# Substitutions in a nanobody against a Croceitalea DUF2059 protein

A tyrosine stood out on the largely helical site examined here, offering both a ring to pack against and a hydroxyl for hydrogen bonding. It belonged to a DUF2059 domain-containing protein from Croceitalea, possibly represented by just one domain. Nothing was assayed: every structure and every effect on binding was a model's prediction.

Target: MKQYKEAYRELLNLMERQFPKSNRNSNGWLYLERNETKALAEIRDMIIPIYIKHFDEADVDDMQAFYTSDAGIQLVKDRTKLTAAQQESVNDFYDSKVGHKIKEKQQLLSVEIAGVSEYWSKDLYQTAVLLLKEE

Starting nanobody: QVQLQESGGGLVQPGGSLRLSCAASGSTLSVINYGWYRQTPGNQRELVATITFNGDTYYADSLKGRFTISRENAENTVYLQMNSLKPEDTAIYYCKYVQLRPNLRFEEYWGQGTQVTVSS

Predicted structure:
């Protein structure tokens, strides 16, 4: 979700260059500045079905168990600081059934997520223009 | 990655018409918005018109009805048809494309501008 927060904030910067804040568009700016949480929820709701399509409940449980483990947390935080034991745990996870499934699905998931992400960004851009052009 | 070339500006009498063109070269994949802006000396660039990737158009209120934005789908070209020109329309006109990059960044590309002068 960090990537989508940055994208939303970049959108606000772009809109400020195109439609400088004024009394005429202040309501539109107020809406956009308060809309981040809703926009992030919308993209999350588009991504969840993509994962459910490819991963069952047991798969999700195994992934959650790993990514909440000491090794999983360290891998996400900074992979260059994994201990030997943590690296072995990471290797064991990716050699597991769900780990192989992640590798198998990786490219398909990337394509599907990129598609909904592009749609989400385009929709936000169009909405922002509509709100700020002062109609 | 996108390079824009404007054409069609010039000198015209009040009441006349001009059609501005903006041709894009380079990678135009994922361009989401096409626009025309204008600028007079000492002032900020102001929006004239935009057209989105799905064809929706938007016009500055003061110019609505006299100017029409359109695009050629296969040619990566956007047009501004300017009718009933007034001396107040005298400005440098810039085209702008907005591209959505794969990392979800928006990139703006501007042309160099074309002068439109409306005088008797």
């Amino acid at each position: 979700m960090k990537q989508y927060k940055e994208a939303y904030r970049e959108l606000l910067n772009l809109m400020e260059r195109q439609f400088p804040k004024s009394n005429r568009n202040s309501n539109g700016w107020l809406y956009l500045e308060r809309n981040e949480t809703k926009a992030l929820a919308e993209i999350r709701d588009m991504i969840i079905p993509i994962y459910i399509k490819h991963f069952d409940e047991a798969d999700v449980d195994d992934m959650q168990a790993f990514y909440t483990s000491d090794a999983g947390i360290q891998l996400v935080k900074d992979r260059t600081k994994l201990t030997a034991a943590q690296q072995e745990s990471v290797n064991d996870f990716y050699d597991s059934k769900v780990g192989h499934k992640i590798k198998e699905k990786q490219q398909l998931l990337s394509v599907e997520i990129a598609g909904v992400s592009e749609y989400w960004s385009k929709d936000l851009y169009q909405t922002a223009v509509l709100l700020l052009k002062e109609e | 990655q996108v390079q824009l070339q404007e054409s069609g500006g010039g000198l015209v009498q009040p009441g006349g018409s001009l059609r501005l063109s903006c041709a894009a070269s380079g990678s135009t994949l994922s361009v989401i918005n096409y626009g025309w802006y204008r600028q007079t000396p000492g002032n900020q660039r102001e929006l004239v018109a935009t057209i989105t990737f799905n064809g929706d158009t938007y016009y500055a209120d003061s110019l609505k009805g006299r100017f029409t934005i359109s695009r050629e789908n296969a040619e990566n070209t956007v047009y501004l048809q300017m009718n009933s020109l007034k001396p107040e329309d005298t400005a440098i006109y810039y085209c702008k494309y907005v591209q959505l990059r794969p990392n979800l960044r928006f990139e703006e590309y501007w042309g160099q501008g074309t002068q439109v002068t409306v005088s008797s």

Numbering is sequential along each chain and follows no antibody scheme. The tyrosine, target Y125, met the nanobody's CDR1 loop. CDR2 reached target K122, Q126 and K133, while CDR3 spanned two helices. Each step modified the working design, the best obtained so far.

## Step 1: I32V

The I32V variant was predicted to bind less tightly than the starting design and was set aside. In CDR1, I32 had rested against target K122 and Y125. Valine is one carbon smaller and may have filled that space less well, although the variant could not be placed reliably.

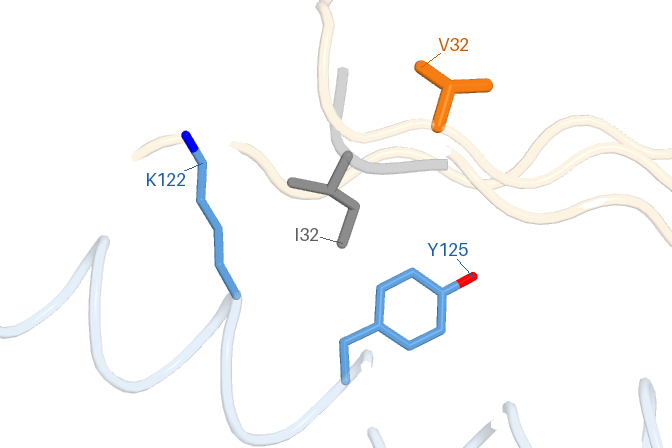
I32V beside target K122 and Y125, with the old side chain gray, the new one orange and target residues blue. Here and below, any dashes link polar atoms that lie close in one sampled model; the text counts only contacts that most of the models share.

## Step 2: D56Y/F106I

Under D56Y/F106I, interaction was expected to be disfavoured, and both substitutions were dropped. D56 in CDR2 had only grazed target Q126, whereas F106 in CDR3 lay against target L11 and L14. No dependable arrangement emerged. Isoleucine may have covered those leucines poorly, but the new tyrosine could also have interfered.

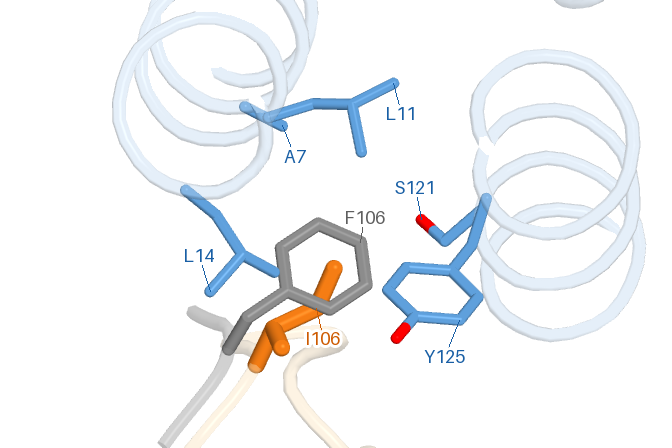
F106I laid onto the earlier pose, with target A7, L11, L14, S121 and Y125.

## Step 3: L104G

L104G was predicted to be a far better binder and became the working design. The CDR3 leucine had contacted target Q3, Y4, A7 and S117; glycine instead made a backbone hydrogen bond to target S121. Binder L47 and L100 gained packing against target Q18 and K122, respectively, although binder S30 and N54 lost their hydrogen bonds. Lacking a side chain, glycine may have let the loop settle closer to the helices.

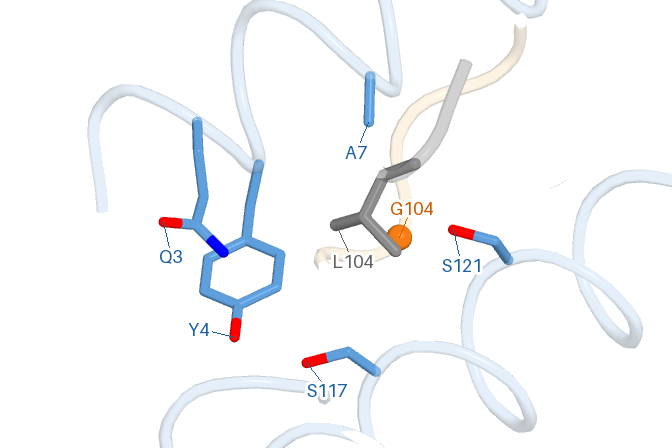
L104G with target Q3, Y4, A7, S117 and S121.

## Step 4: F106W/E108P

The F106W/E108P complex was modelled as much less tightly bound and was rejected. In the working design, F106 nestled among target A7, E10, L11, L14, S121 and Y125, while E108, also in CDR3, formed a salt bridge with target R17. The variant had no reliable placement. Tryptophan may have been too large, and proline both removes the charge and constrains the backbone.

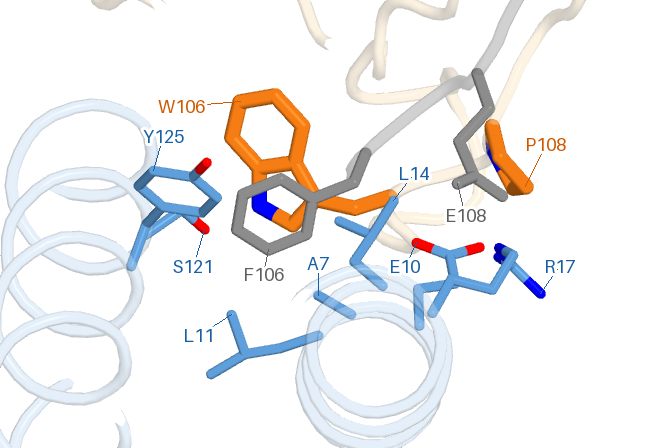
F106W/E108P laid onto the earlier pose, with target residues including L11, L14, R17 and Y125.

## Step 5: L100E/P102Q

With L100E/P102Q, the computed interaction was strongly disfavoured, so neither CDR3 substitution was kept. L100 had packed against target E118, S121 and K122, while P102 skimmed the same helix. The nanobody now bound differently in the model, pairing E100 with target R79 and leaving Q102 without a lasting partner. Repulsion from target E118 may have displaced the new glutamate.

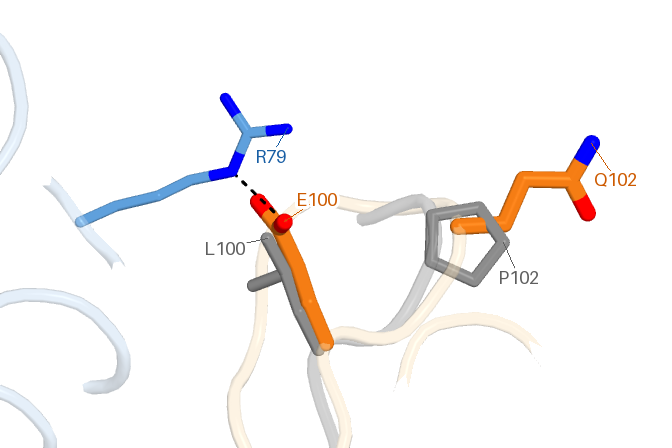
L100E/P102Q with target R79, the old binder laid onto the new pose.

## Step 6: S30G/E108V

Prediction marked S30G/E108V as a far worse binder, and it was discarded. S30 in CDR1 had only brushed target E118, whereas E108 engaged target L14 and R17. The variant's position was uncertain. Valine cannot form a salt bridge, a plausible cause, but glycine might also have loosened CDR1.

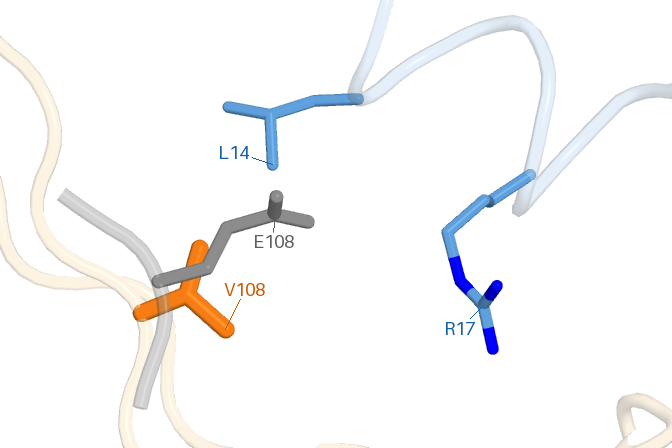
E108V with target L14 and R17.

## Step 7: F106M

The F106M variant was predicted to bind far less tightly and was not retained. No trustworthy complex emerged, and this time the loss belonged to position 106 alone. Methionine is hydrophobic but flexible, and apparently could not replace a flat ring seated among target L11, L14 and Y125.

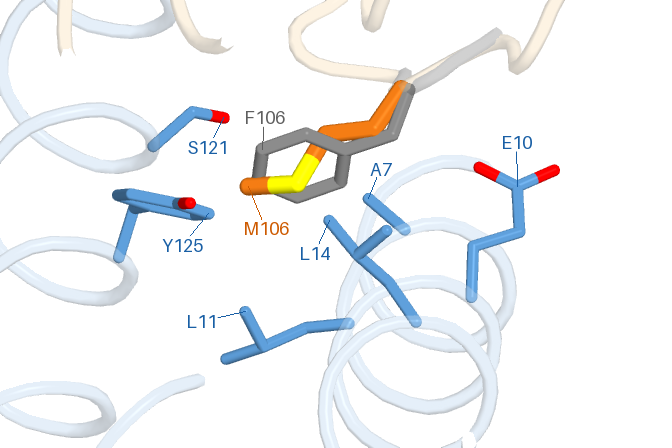
F106M with target A7, E10, L11, L14, S121 and Y125.

## Step 8: R101I

Under R101I, binding was expected to be disfavoured, so arginine stayed. This CDR3 residue had scarcely reached target E118, and isoleucine found no consistent partner; binder L47 also lost contact with target Q18. Losing positive charge near an acidic surface may have mattered, but the contacts explained little.

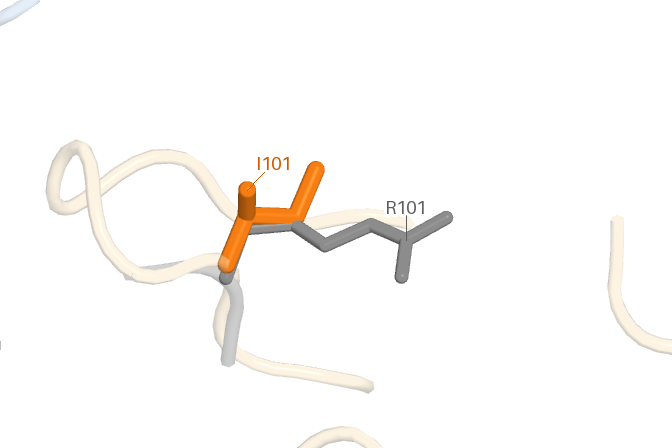
R101I, with no target residue close enough to draw.

## Step 9: S30N/Y58N

S30N/Y58N was computed to be a better binder and joined L104G in the working design. N30, like serine, only grazed target E118. In CDR2, Y58 had leaned on target V129 and K133; N58 instead hydrogen-bonded to the backbone of target Q18 and packed against F19. Binder T52 gained contact with target Y125, while some packing on target L14 and Q18 disappeared. The short amide at 58 seemed the likelier contributor, but neither substitution was tried alone.

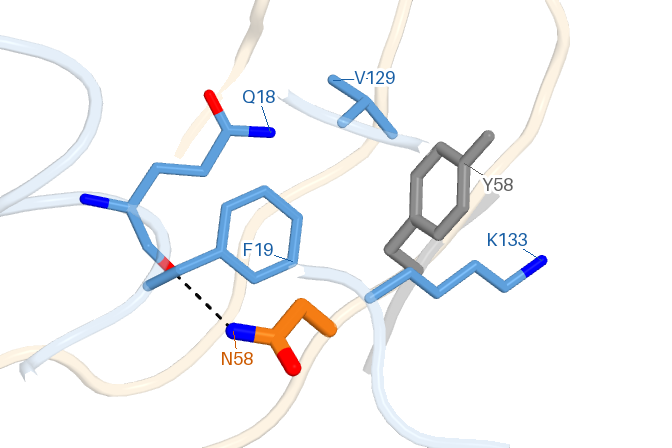
Y58N with target Q18, F19, V129 and K133.

## Step 10: N103L

The modelled N103L complex was less tightly bound, and the substitution was dropped. In CDR3, a backbone hydrogen bond to target Q3 gave way to leucine packing against target A114. Binder L100 and F106 lost contact with target S121 and A7, respectively, suggesting that the new contact came at the cost of shifting the loop.

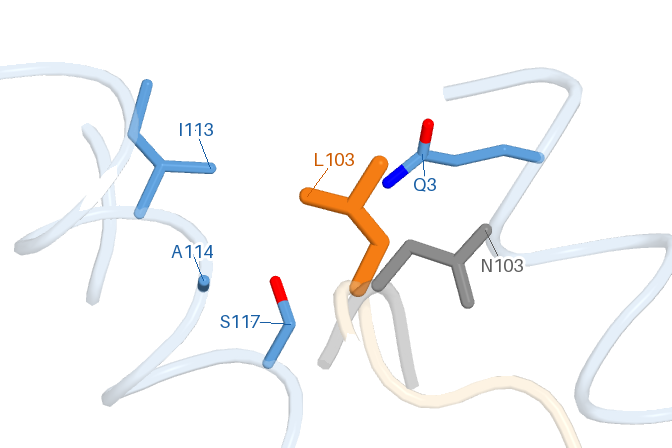
N103L with target Q3, I113, A114 and S117.

## Step 11: Y34K

Y34K was predicted to be roughly neutral and was not adopted. Neither tyrosine nor lysine at this CDR1 position maintained contact with the target, which probably explained the indifference to such different chemistry.

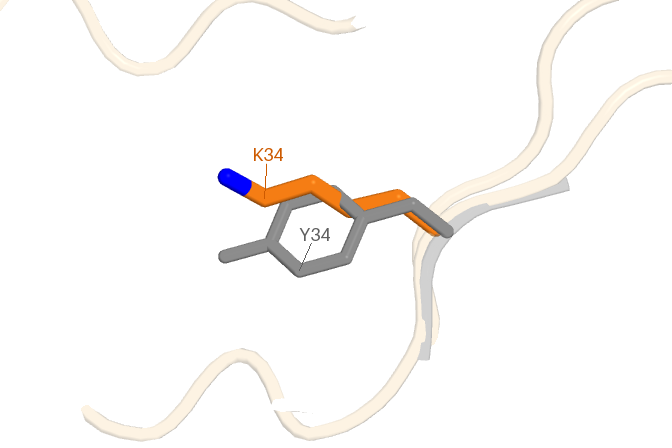
Y34K, with no target residue close enough to draw.

## Step 12: N33F

The N33F variant was expected to bind far less tightly and was rejected. N33 in CDR1 had hydrogen-bonded to target Q18 and Y125; phenylalanine merely rested against Q18. Binder Y37 also lost contact with target R17. Packing regained elsewhere on target L14 and Q18 apparently could not compensate for the missing polar link.

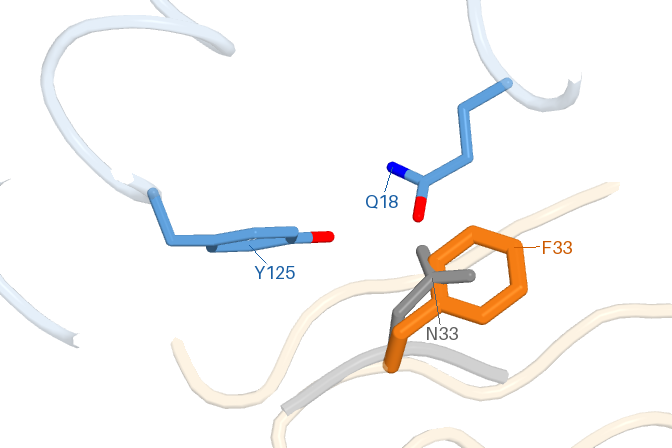
N33F with target Q18 and Y125.

## Step 13: R101N/R105E

Under R101N/R105E, the predicted interaction was heavily disfavoured, and both arginines stayed. Unlike the peripheral R101, R105 in CDR3 had formed salt bridges with target E6 and E10. The variant could not be positioned with confidence. Glutamate would be expected to repel those acids, although step 8 showed that replacing R101 could carry its own cost.

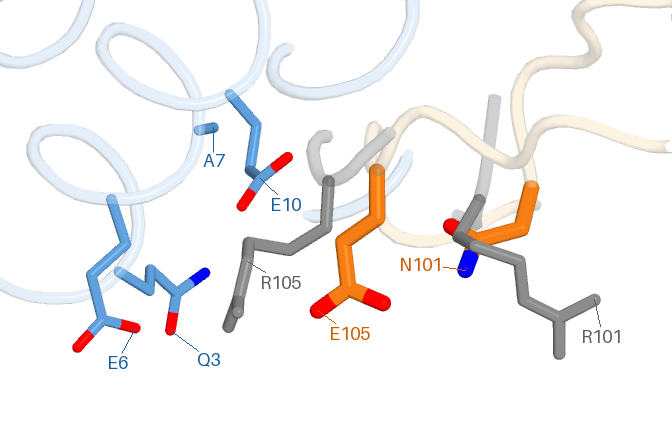
R101N/R105E with target Q3, E6, A7 and E10.

## Step 14: P102S

The model rated P102S an approximately neutral change, and proline was kept. Both residues only skimmed target A114, S117 and E118, suggesting that this part of CDR3 did not require proline's rigidity.

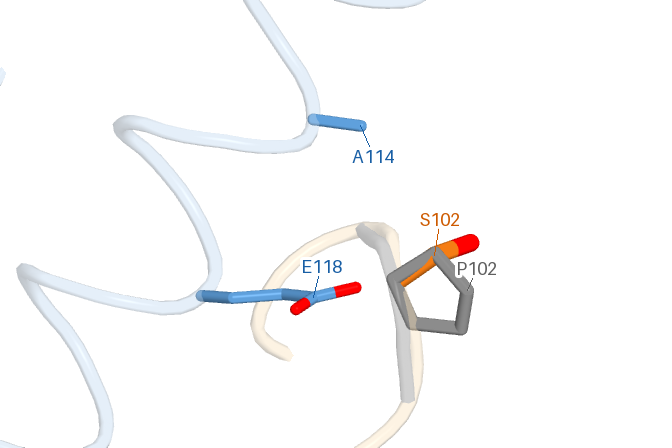
P102S with target A114 and E118.

## Step 15: I32Y/N58L

The I32Y/N58L complex was computed to be much less tightly bound and was discarded. Y32 kept isoleucine's packing against target Y125, adding a backbone hydrogen bond there and contact with K122. L58 still touched target F19 but lost the hydrogen bond to Q18. Binder T50 and T52 also lost their packing on target Q18 and Y125. Either the bulkier ring or the missing amide could have been responsible.

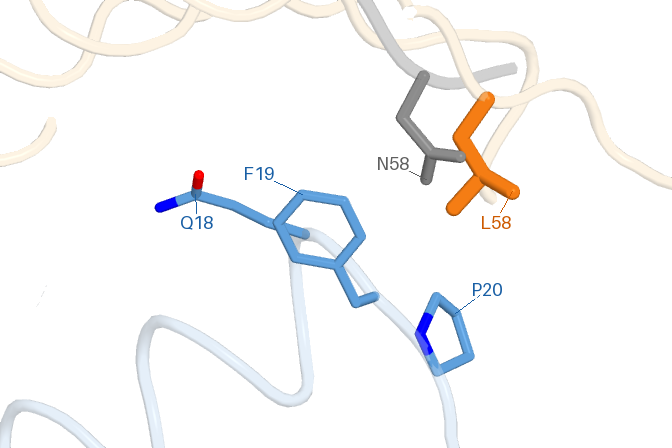
N58L with target Q18, F19 and P20.

## Step 16: N33D

With N33D, interaction was predicted to be essentially unaffected, so the working design stood. Aspartate preserved the hydrogen bonds to target Q18 and Y125 and packed against the latter, while contacts elsewhere were traded, including the loss of binder N58's hydrogen bond. The contrast with N33F suggested that position 33 needed a small hydrogen-bonding group.

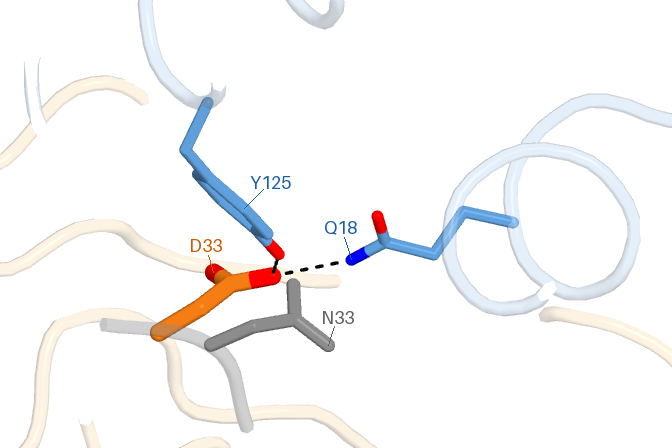
N33D with target Q18 and Y125.

## S30N/Y58N/L104G and the target's preferences

The best design overall carried S30N/Y58N/L104G. It was predicted to bind far better than the start, with moderate confidence in the modelled interface.

Final nanobody: QVQLQESGGGLVQPGGSLRLSCAASGSTLNVINYGWYRQTPGNQRELVATITFNGDTNYADSLKGRFTISRENAENTVYLQMNSLKPEDTAIYYCKYVQLRPNGRFEEYWGQGTQVTVSS

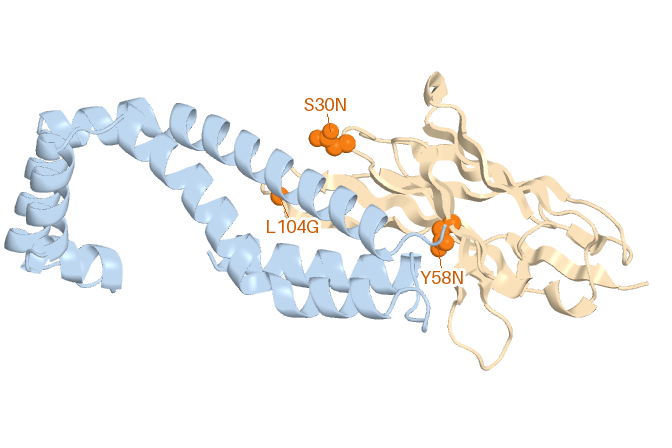
The final complex, target pale blue and binder pale orange, with the S30N/Y58N/L104G substitutions as orange spheres.

The predictions favoured an interface carried largely by CDR3. Glycine at 104 gave the clearest gain, and phenylalanine at 106 suited the hydrophobic patch around target L11, L14 and Y125. Leucine at 100 packed along the helix bearing target S121, and asparagine was preferred to leucine at 103. Binder R105 and E108 complemented target E6/E10 and R17, respectively, although the evidence at 100, 105 and 108 came only from paired substitutions.

Around target Q18 and Y125, the predictions favoured isoleucine at binder position 32, asparagine or aspartate at 33, and probably asparagine at 58. Positions 34 and 102 tolerated the substitutions tried. The changes to avoid were replacing the ring at 106, removing or reversing CDR3's charges, placing an acid beside target E118, and exchanging small polar contact residues for hydrophobic ones.